# Shaping a minibinder for a DUF349 protein

An asparagine in a loop stands out among the helices of this site on a DUF349 domain-containing protein from a Bacteroidales bacterium.

Target sequence: MTSLEQLERMIQAANPHFEENKRKFFEQMDDEQRKNTRQEMTKALEFHKQELEKEKSKLKKIEAQIKNASGWQKFLERFDKGQLPKLKKDVEALEVEISNREFQIETLESDFKMFTQVCGN

Starting 64-residue minibinder: MKSERDIRYEKLKESIEEARKKHPHKSDLSRLGFLLYGLKKMNNSEKMDFILDEFEELLKEIIQ

Backbone model:
Amino acid sequence: MTSLEQLERMIQAANPHFEENKRKFFEQMDDEQRKNTRQEMTKALEFHKQELEKEKSKLKKIEAQIKNASGWQKFLERFDKGQLPKLKKDVEALEVEISNREFQIETLESDFKMFTQVCGN
Amino acid sequence: MKSERDIRYEKLKESIEEARKKHPHKSDLSRLGFLLYGLKKMNNSEKMDFILDEFEELLKEIIQ
Repeated sequence: MTSLEQLERMIQAANPHFEENKRKFFEQMDDEQRKNTRQEMTKALEFHKQELEKEKSKLKKIEAQIKNASGWQKFLERFDKGQLPKLKKDVEALEVEISNREFQIETLESDFKMFTQVCGN
Repeated sequence: MKSERDIRYEKLKESIEEARKKHPHKSDLSRLGFLLYGLKKMNNSEKMDFILDEFEELLKEIIQ
């Protein structure tokens, strides 16, 4: 999760006016600001969806490495050694990152819907 | 009469707007400006100070 996403979550949690402020921000935009914002939100949504697919693909690859682990690696894991403990920890971390990305995409889709309702296509 | 936090907020707003003029292709600056607007009417002074610190630090990181 990026520093910008952390900042957004802090403001959302701390300021009950955050959603109203979003709407007012869109309402006060002129035509050029609206054009640029539409382009930026569209590109941001595409970017996050592409990153989510990369993260899901990486998760599948790591899960396959764990599934195909050698008997030696499974033996070493019993003593918290070798590659498997790290790979399993990497899976847990990546699942958190995917969940955070899915939440960010939902938020951005909601913001884009509000933008479209206020500013048009 | 504006409070110290209001002055700090407005100065930060101007800094972000100036940075956007110098770096028009950095979309993170547009997002930062959007989030700053989301801070309006916040009434918790300790959280406000912390959040403004994070804005200032992040702005420096983006433009360096």

All structures and binding outcomes here come from computation, not experiment. Each round makes replacements in the baseline, the best binder so far. They come in groups, so none can be judged alone.

## Round 1

Q: Binder Arg31 salt-bridges target Glu8, Leu32 grazes Leu4 and Leu7, Lys41 meets His17, and Phe50 meets Met10. Predicted verdict on Arg31Glu/Leu32Ile/Lys41Tyr/Phe50Tyr?

A: Strongly detrimental, with no reliable pose. Glutamate at 31 probably repels target Glu8.

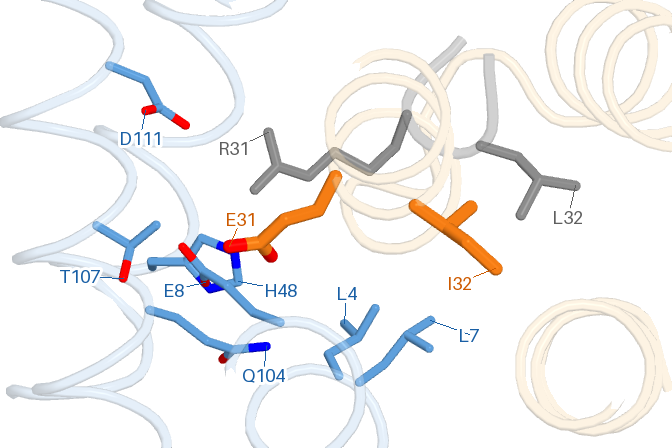
Arg31Glu/Leu32Ile with target Leu4, Leu7 and Glu8, showing old side chains in gray, new in orange and the target's in blue. In every panel, a dashed line is a polar contact in that particular model; a bond that most other predictions lack is treated as absent in the text.

## Round 2

Q: Binder Leu32, Leu35 and Phe55 border target Leu7, while Lys40's backbone hydrogen-bonds to Asn15, the loop asparagine, and Asn21. What is Leu32Tyr/Leu35Phe/Lys40Tyr/Phe55Trp predicted to do to the interaction?

A: It loosens it greatly. Placement becomes uncertain, perhaps because the larger rings crowd the hydrophobic patch.

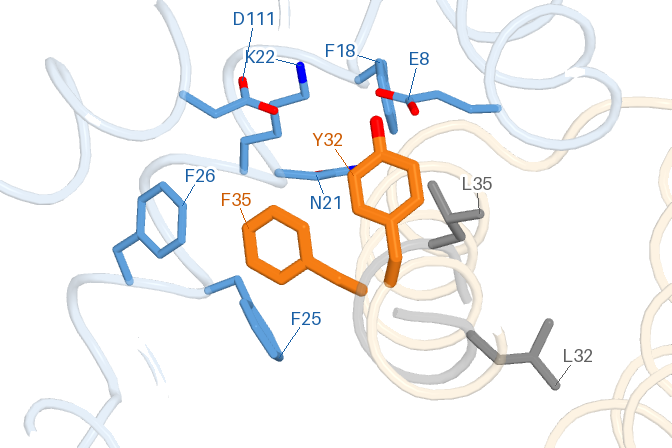
Leu35Phe/Leu32Tyr overlaid on the earlier pose, with target Glu8, Phe18 and Phe25.

## Round 3

Q: Binder Asp28 rests on target Leu4, Leu35 contacts Leu7 and Glu8, and Lys40 bonds to both asparagines. Does Asp28Ser/Leu35Ala/Lys40Arg enhance predicted binding?

A: No, it is sharply diminished. No dependable pose emerges; alanine may leave a gap where leucine fits.

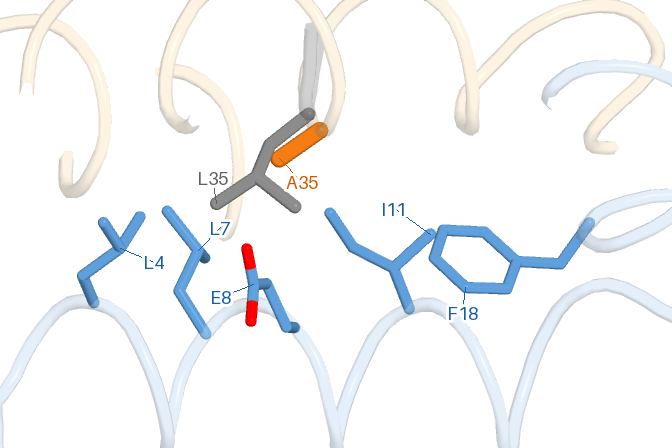
Leu35Ala with target Leu7, Glu8 and Ile11.

## Round 4

Q: In the binder's second helix, Ser30 grazes target Glu40, Leu35 contacts Leu7, Tyr37 meets Phe25, and Gly38's backbone bonds to both asparagines. Is Ser30Ala/Leu35Met/Tyr37Leu/Gly38His a poorer predicted binder than the baseline?

A: Yes, far poorer, and its position is unresolved. Histidine may obstruct the close approach that glycine allows.

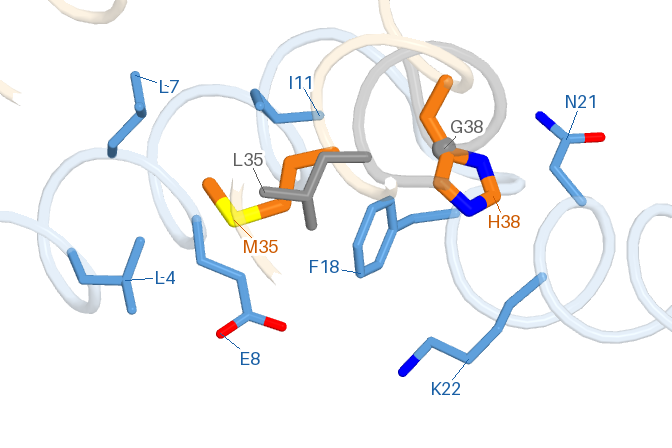
Leu35Met/Gly38His with target Leu7, Phe18 and Asn21.

## Round 5

Q: Binder Asp28 touches target Leu4, Ser30 skims Glu40, and Tyr37 lies against Asn21, Lys24 and Phe25. Predicted verdict on Asp28Ile/Ser30Tyr/Tyr37Trp?

A: Highly detrimental. Added bulk may be responsible, but there are no trustworthy contacts to explain the loss.

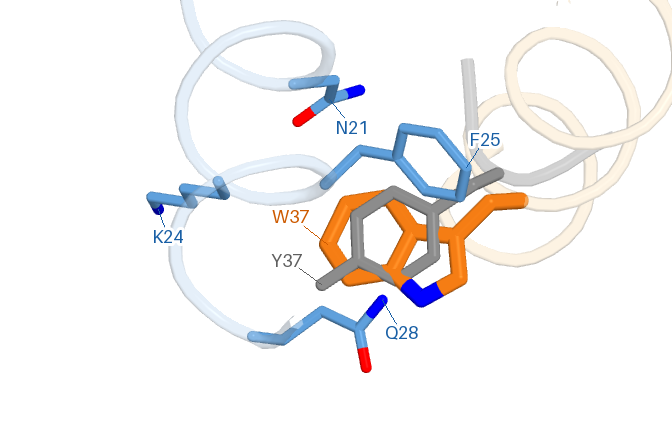
Tyr37Trp with target Asn21, Lys24, Phe25 and Gln28.

## Round 6

Q: Binder Asp28, Leu32 and Leu58 border target Leu4, and Lys40 bonds to the asparagines. How does Asp28Gln/Leu32Gln/Lys40Gln/Leu58Asp affect the modelled interaction?

A: It weakens it severely, leaving no settled pose. Trading leucines for polar side chains probably strips hydrophobic cover from target Leu4.

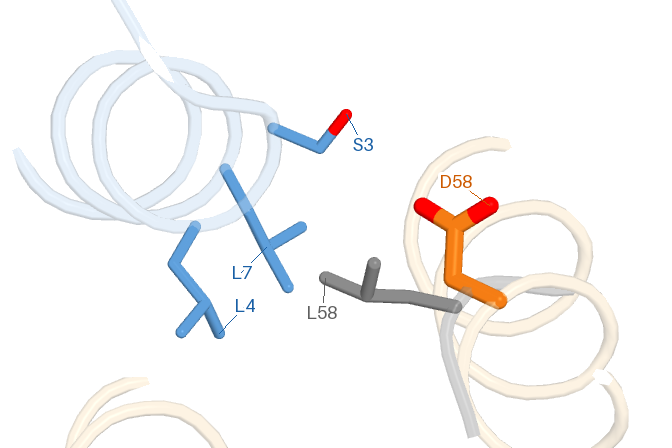
Leu58Asp overlaid on the earlier pose, with target Ser3, Leu4 and Leu7.

## Round 7

Q: Binder Tyr37 contacts target Phe25; in the third helix, Lys47 brushes Ala14 and Leu58 meets Ser3 and Leu4. Is predicted binding enhanced by Tyr37Leu/Lys47Trp/Leu58Met?

A: No, diminished. The binder sits differently: Leu37 grazes target Gln104, Trp47 contacts Lys22, Phe25, Phe26 and Met41, and Met58 meets Ala14, Asn15 and Phe18. The aromatic patch may draw tryptophan into a less favorable arrangement.

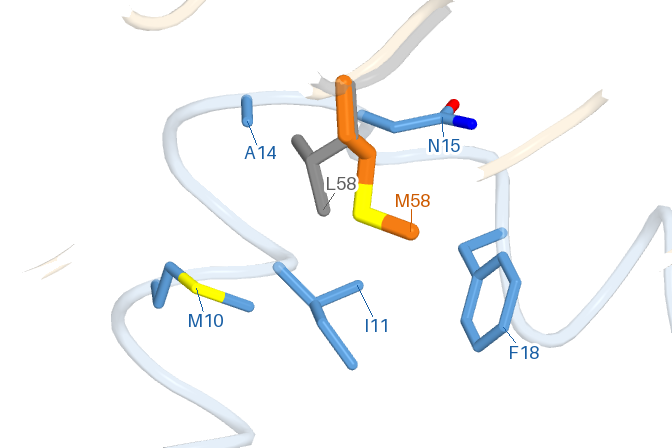
Leu58Met with target Ala14, Asn15 and Phe18, the old binder overlaid on the new pose.

## Round 8

Q: Binder Leu32 skims target Leu7, loop residue Met42 covers Ala14 and Asn15, and Phe55 covers Leu7 and Ile11. Is Leu32Ala/Met42Asp/Phe55Leu expected to bind more poorly than the baseline?

A: Yes, much more poorly, with no clear placement. Smaller side chains likely thin the packing, and aspartate is costly to bury.

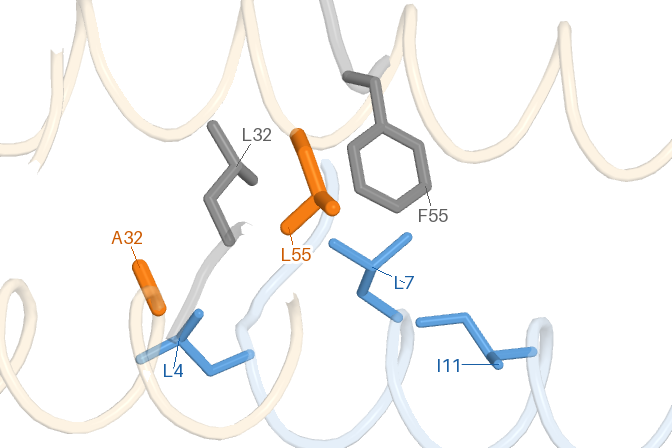
Phe55Leu/Leu32Ala with target Leu4, Leu7 and Ile11.

## Round 9

Q: Binder Leu35 contacts target Leu7 and Glu8, Lys41 meets His17, and Glu54 meets Met10. Computed verdict on Leu35Asp/Lys41Tyr/Glu54Ile?

A: Severely detrimental. The pose is unreliable; aspartate at 35 plausibly loses hydrophobic contact and repels target Glu8.

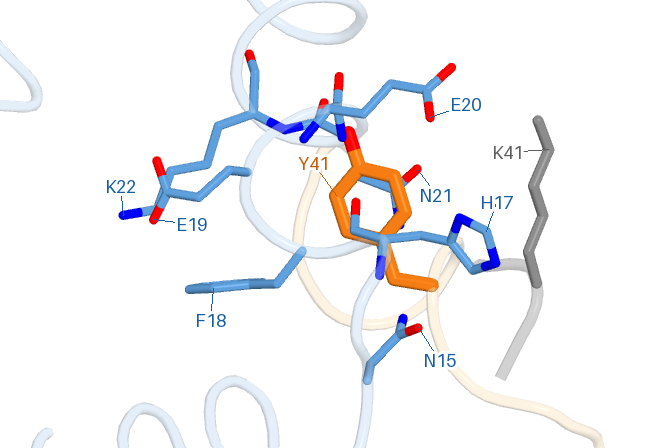
Lys41Tyr overlaid on the earlier pose, with target Asn15, His17 and Glu20.

## Round 10

Q: Binder Leu32 brushes target Leu4, Leu39 rests on Ile11, and Glu54 touches Met10. What does Leu32Tyr/Leu39Phe/Glu54Met do to the predicted interaction?

A: It loosens it drastically, and no convincing pose remains. Rings at 32 and 39 may be too bulky against the target helix.

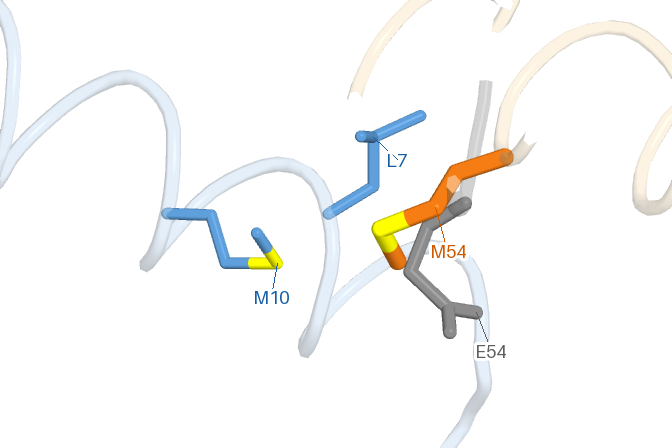
Glu54Met with target Leu7 and Met10.

## Round 11

Q: Binder Arg31 pairs with target Glu8, Lys40 bonds to the asparagines, Lys41 meets His17 near like-charged Lys24, and Leu58 covers Ser3 and Leu4. Does Arg31Lys/Lys40Ala/Lys41Gly/Leu58Val enhance modelled binding?

A: No, it is diminished. Lys31 salt-bridges target Glu8 and Asp111, Ala40 and Val58 preserve their predecessors' contacts, and Gly41 has no lasting partner. Binder Leu32 settles against target Leu4, and Glu61 hydrogen-bonds to Ser3. These contacts do not readily explain the loss.

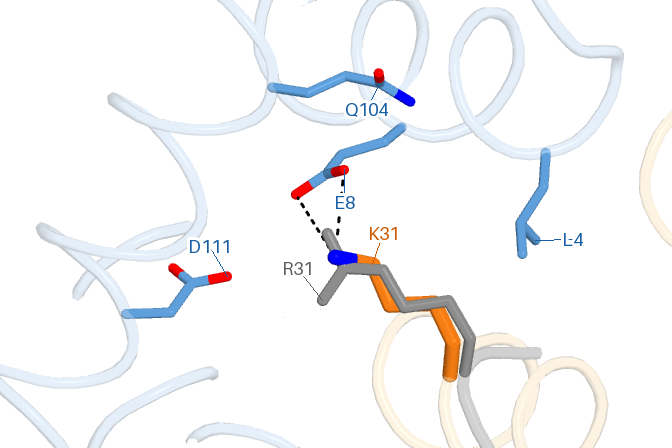
Arg31Lys with target Leu4, Glu8 and Asp111.

## Round 12

Q: Binder Gly38 bonds to target Asn15 and Asn21, Lys47 grazes Ala14, and Phe55 covers Leu7 and Ile11. Is Gly38Glu/Lys47Leu/Phe55Trp a poorer predicted binder than the baseline?

A: Yes, far poorer, without a credible pose. A side chain at 38 may again push the backbone away from the asparagines.

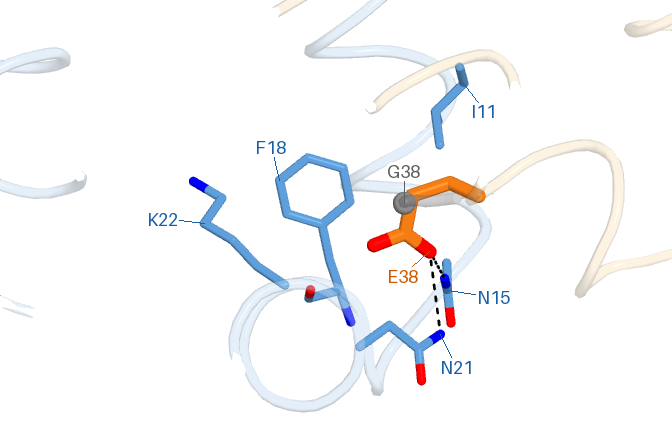
Gly38Glu with target Asn15, Phe18 and Asn21.

## Round 13

Q: Binder Arg31 pairs with target Glu8, Tyr37 meets Phe25, Leu39 meets Ile11, and Glu54 meets Met10. Predicted verdict on Arg31Glu/Tyr37Trp/Leu39Lys/Glu54Ile?

A: Very detrimental, with placement uncertain. Likely causes are an acid facing target Glu8 and a charge against nonpolar Ile11.

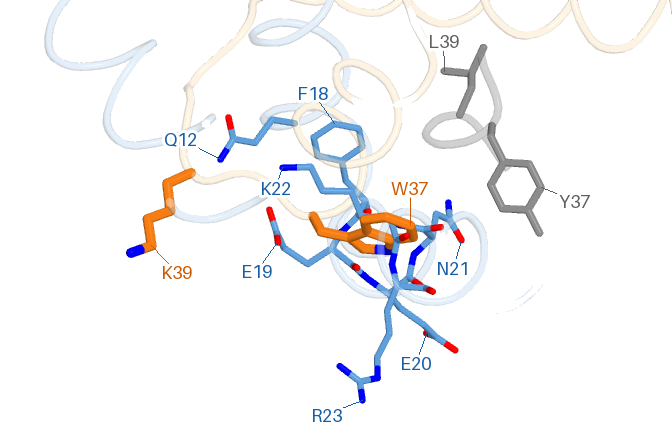
Tyr37Trp/Leu39Lys overlaid on the earlier pose, with target Gln12, Phe18 and Asn21.

## Round 14

Q: Binder Gly33 lacks a stable partner, Phe34 contacts target Lys22, Phe25 and Phe26, and Met42 covers Ala14 and Asn15. What does Gly33Ala/Phe34Met/Met42Ile do to the predicted interaction?

A: It tightens it, and this variant succeeds the starting design as the baseline. Ala33 reaches target Phe25, Met34 and Ile42 retain the earlier partners, and binder Tyr37 gains contact with Gln28. Alanine may steady the helix while adding nonpolar surface, and flexible methionine may fit the target's rings better.

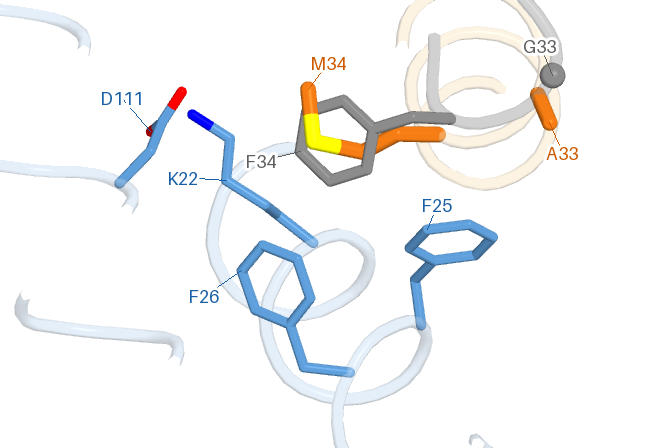
Phe34Met/Gly33Ala with target Lys22, Phe25 and Phe26.

## Round 15

Q: Baseline Arg31 pairs with target Glu8, Leu39 touches Ile11 and bonds to Asn15, Lys41 salt-bridges Glu20 near His17 and Lys24, and Glu54 grazes Leu7 and Met10. Is predicted binding enhanced by Arg31Lys/Leu39Ala/Lys41Gly/Glu54Lys?

A: Yes, enhanced, and this becomes the baseline. Lys31 contacts target Leu4 and bridges Glu8 and Asp111. Ala39 keeps Ile11 but loses its backbone bond, Gly41 brushes Asn15, and Lys54 stays peripheral. Binder Tyr37 gains a backbone bond to Asn21, while Ile51 loses contact with Met10.

Arg31Lys and Lys41Gly also appear in round 11's loss, so the extra salt bridge is no guarantee. The smaller Ala39 may let the helix settle closer.

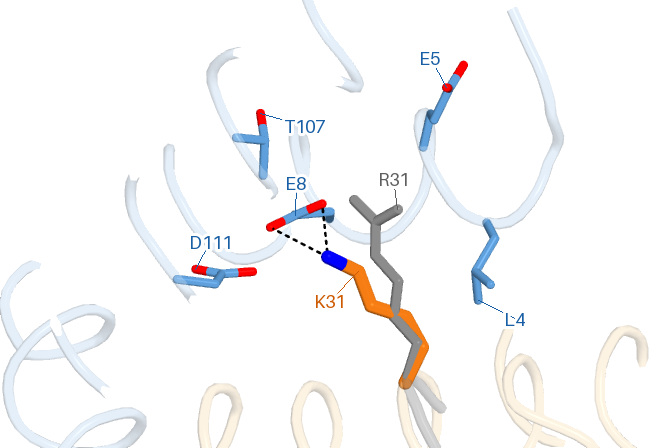
Arg31Lys with target Leu4, Glu8, Thr107 and Asp111.

## Round 16

Q: Binder Gly38 bonds to both target asparagines, Ala39 touches Ile11, and Ile42 covers Ala14 and Asn15. Is Gly38Trp/Ala39Ile/Ile42His expected to bind more poorly than the baseline?

A: Yes, far more poorly, and it cannot be placed reliably. Tryptophan probably lacks room at 38, consistent with the histidine and glutamate variants.

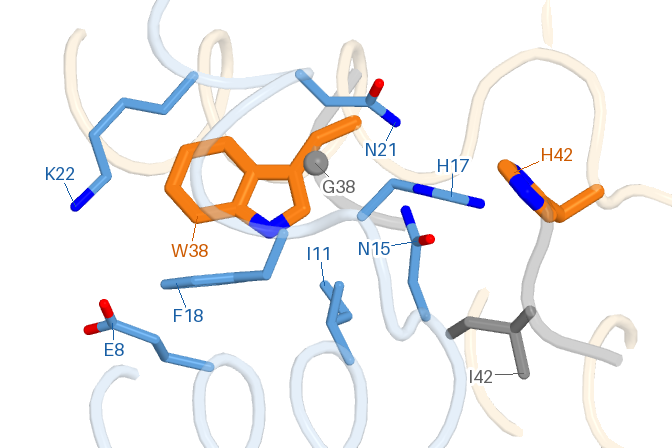
Gly38Trp/Ile42His with target Ile11, Asn15 and Asn21.

## What the target wants

The best design comes from round 15 and is predicted to bind far better than the start. It carries Arg31Lys/Gly33Ala/Phe34Met/Leu39Ala/Lys41Gly/Met42Ile/Glu54Lys.

Final sequence: MKSERDIRYEKLKESIEEARKKHPHKSDLSKLAMLLYGAKGINNSEKMDFILDKFEELLKEIIQ

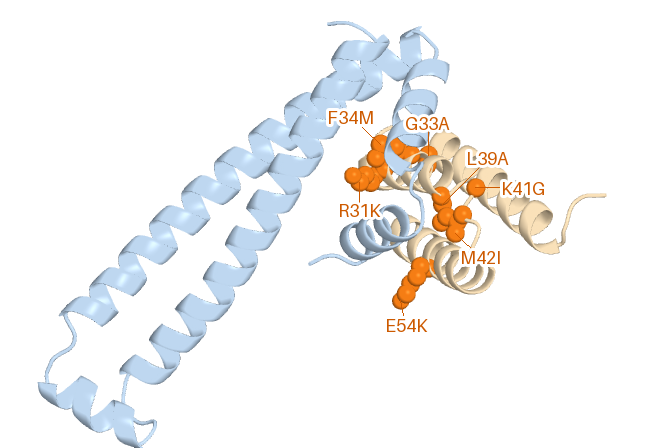
The final complex, with the target pale blue, the binder pale orange and side chains that differ from the start as orange spheres.

The predictions favor a binder whose backbone at 37, 38 and 40 hydrogen-bonds to the target's Asn15 and Asn21 pair, with glycine at 38 and a small neighbor at 39. They favor a positive side chain at 31 facing target Glu8 and Asp111. Packing supplies most of the rest: binder Ala33, Met34 and Tyr37 around target Phe25, Ile42 against Ala14, and binder Leu35, Phe50, Ile51, Phe55 and Leu58 along the target's Leu4, Leu7, Met10 and Ile11.

As far as grouped replacements can show, the predictions argue against side chains at 38, acids at 31, 35, 42 or 58, and larger rings at 32, 37, 39 or 55.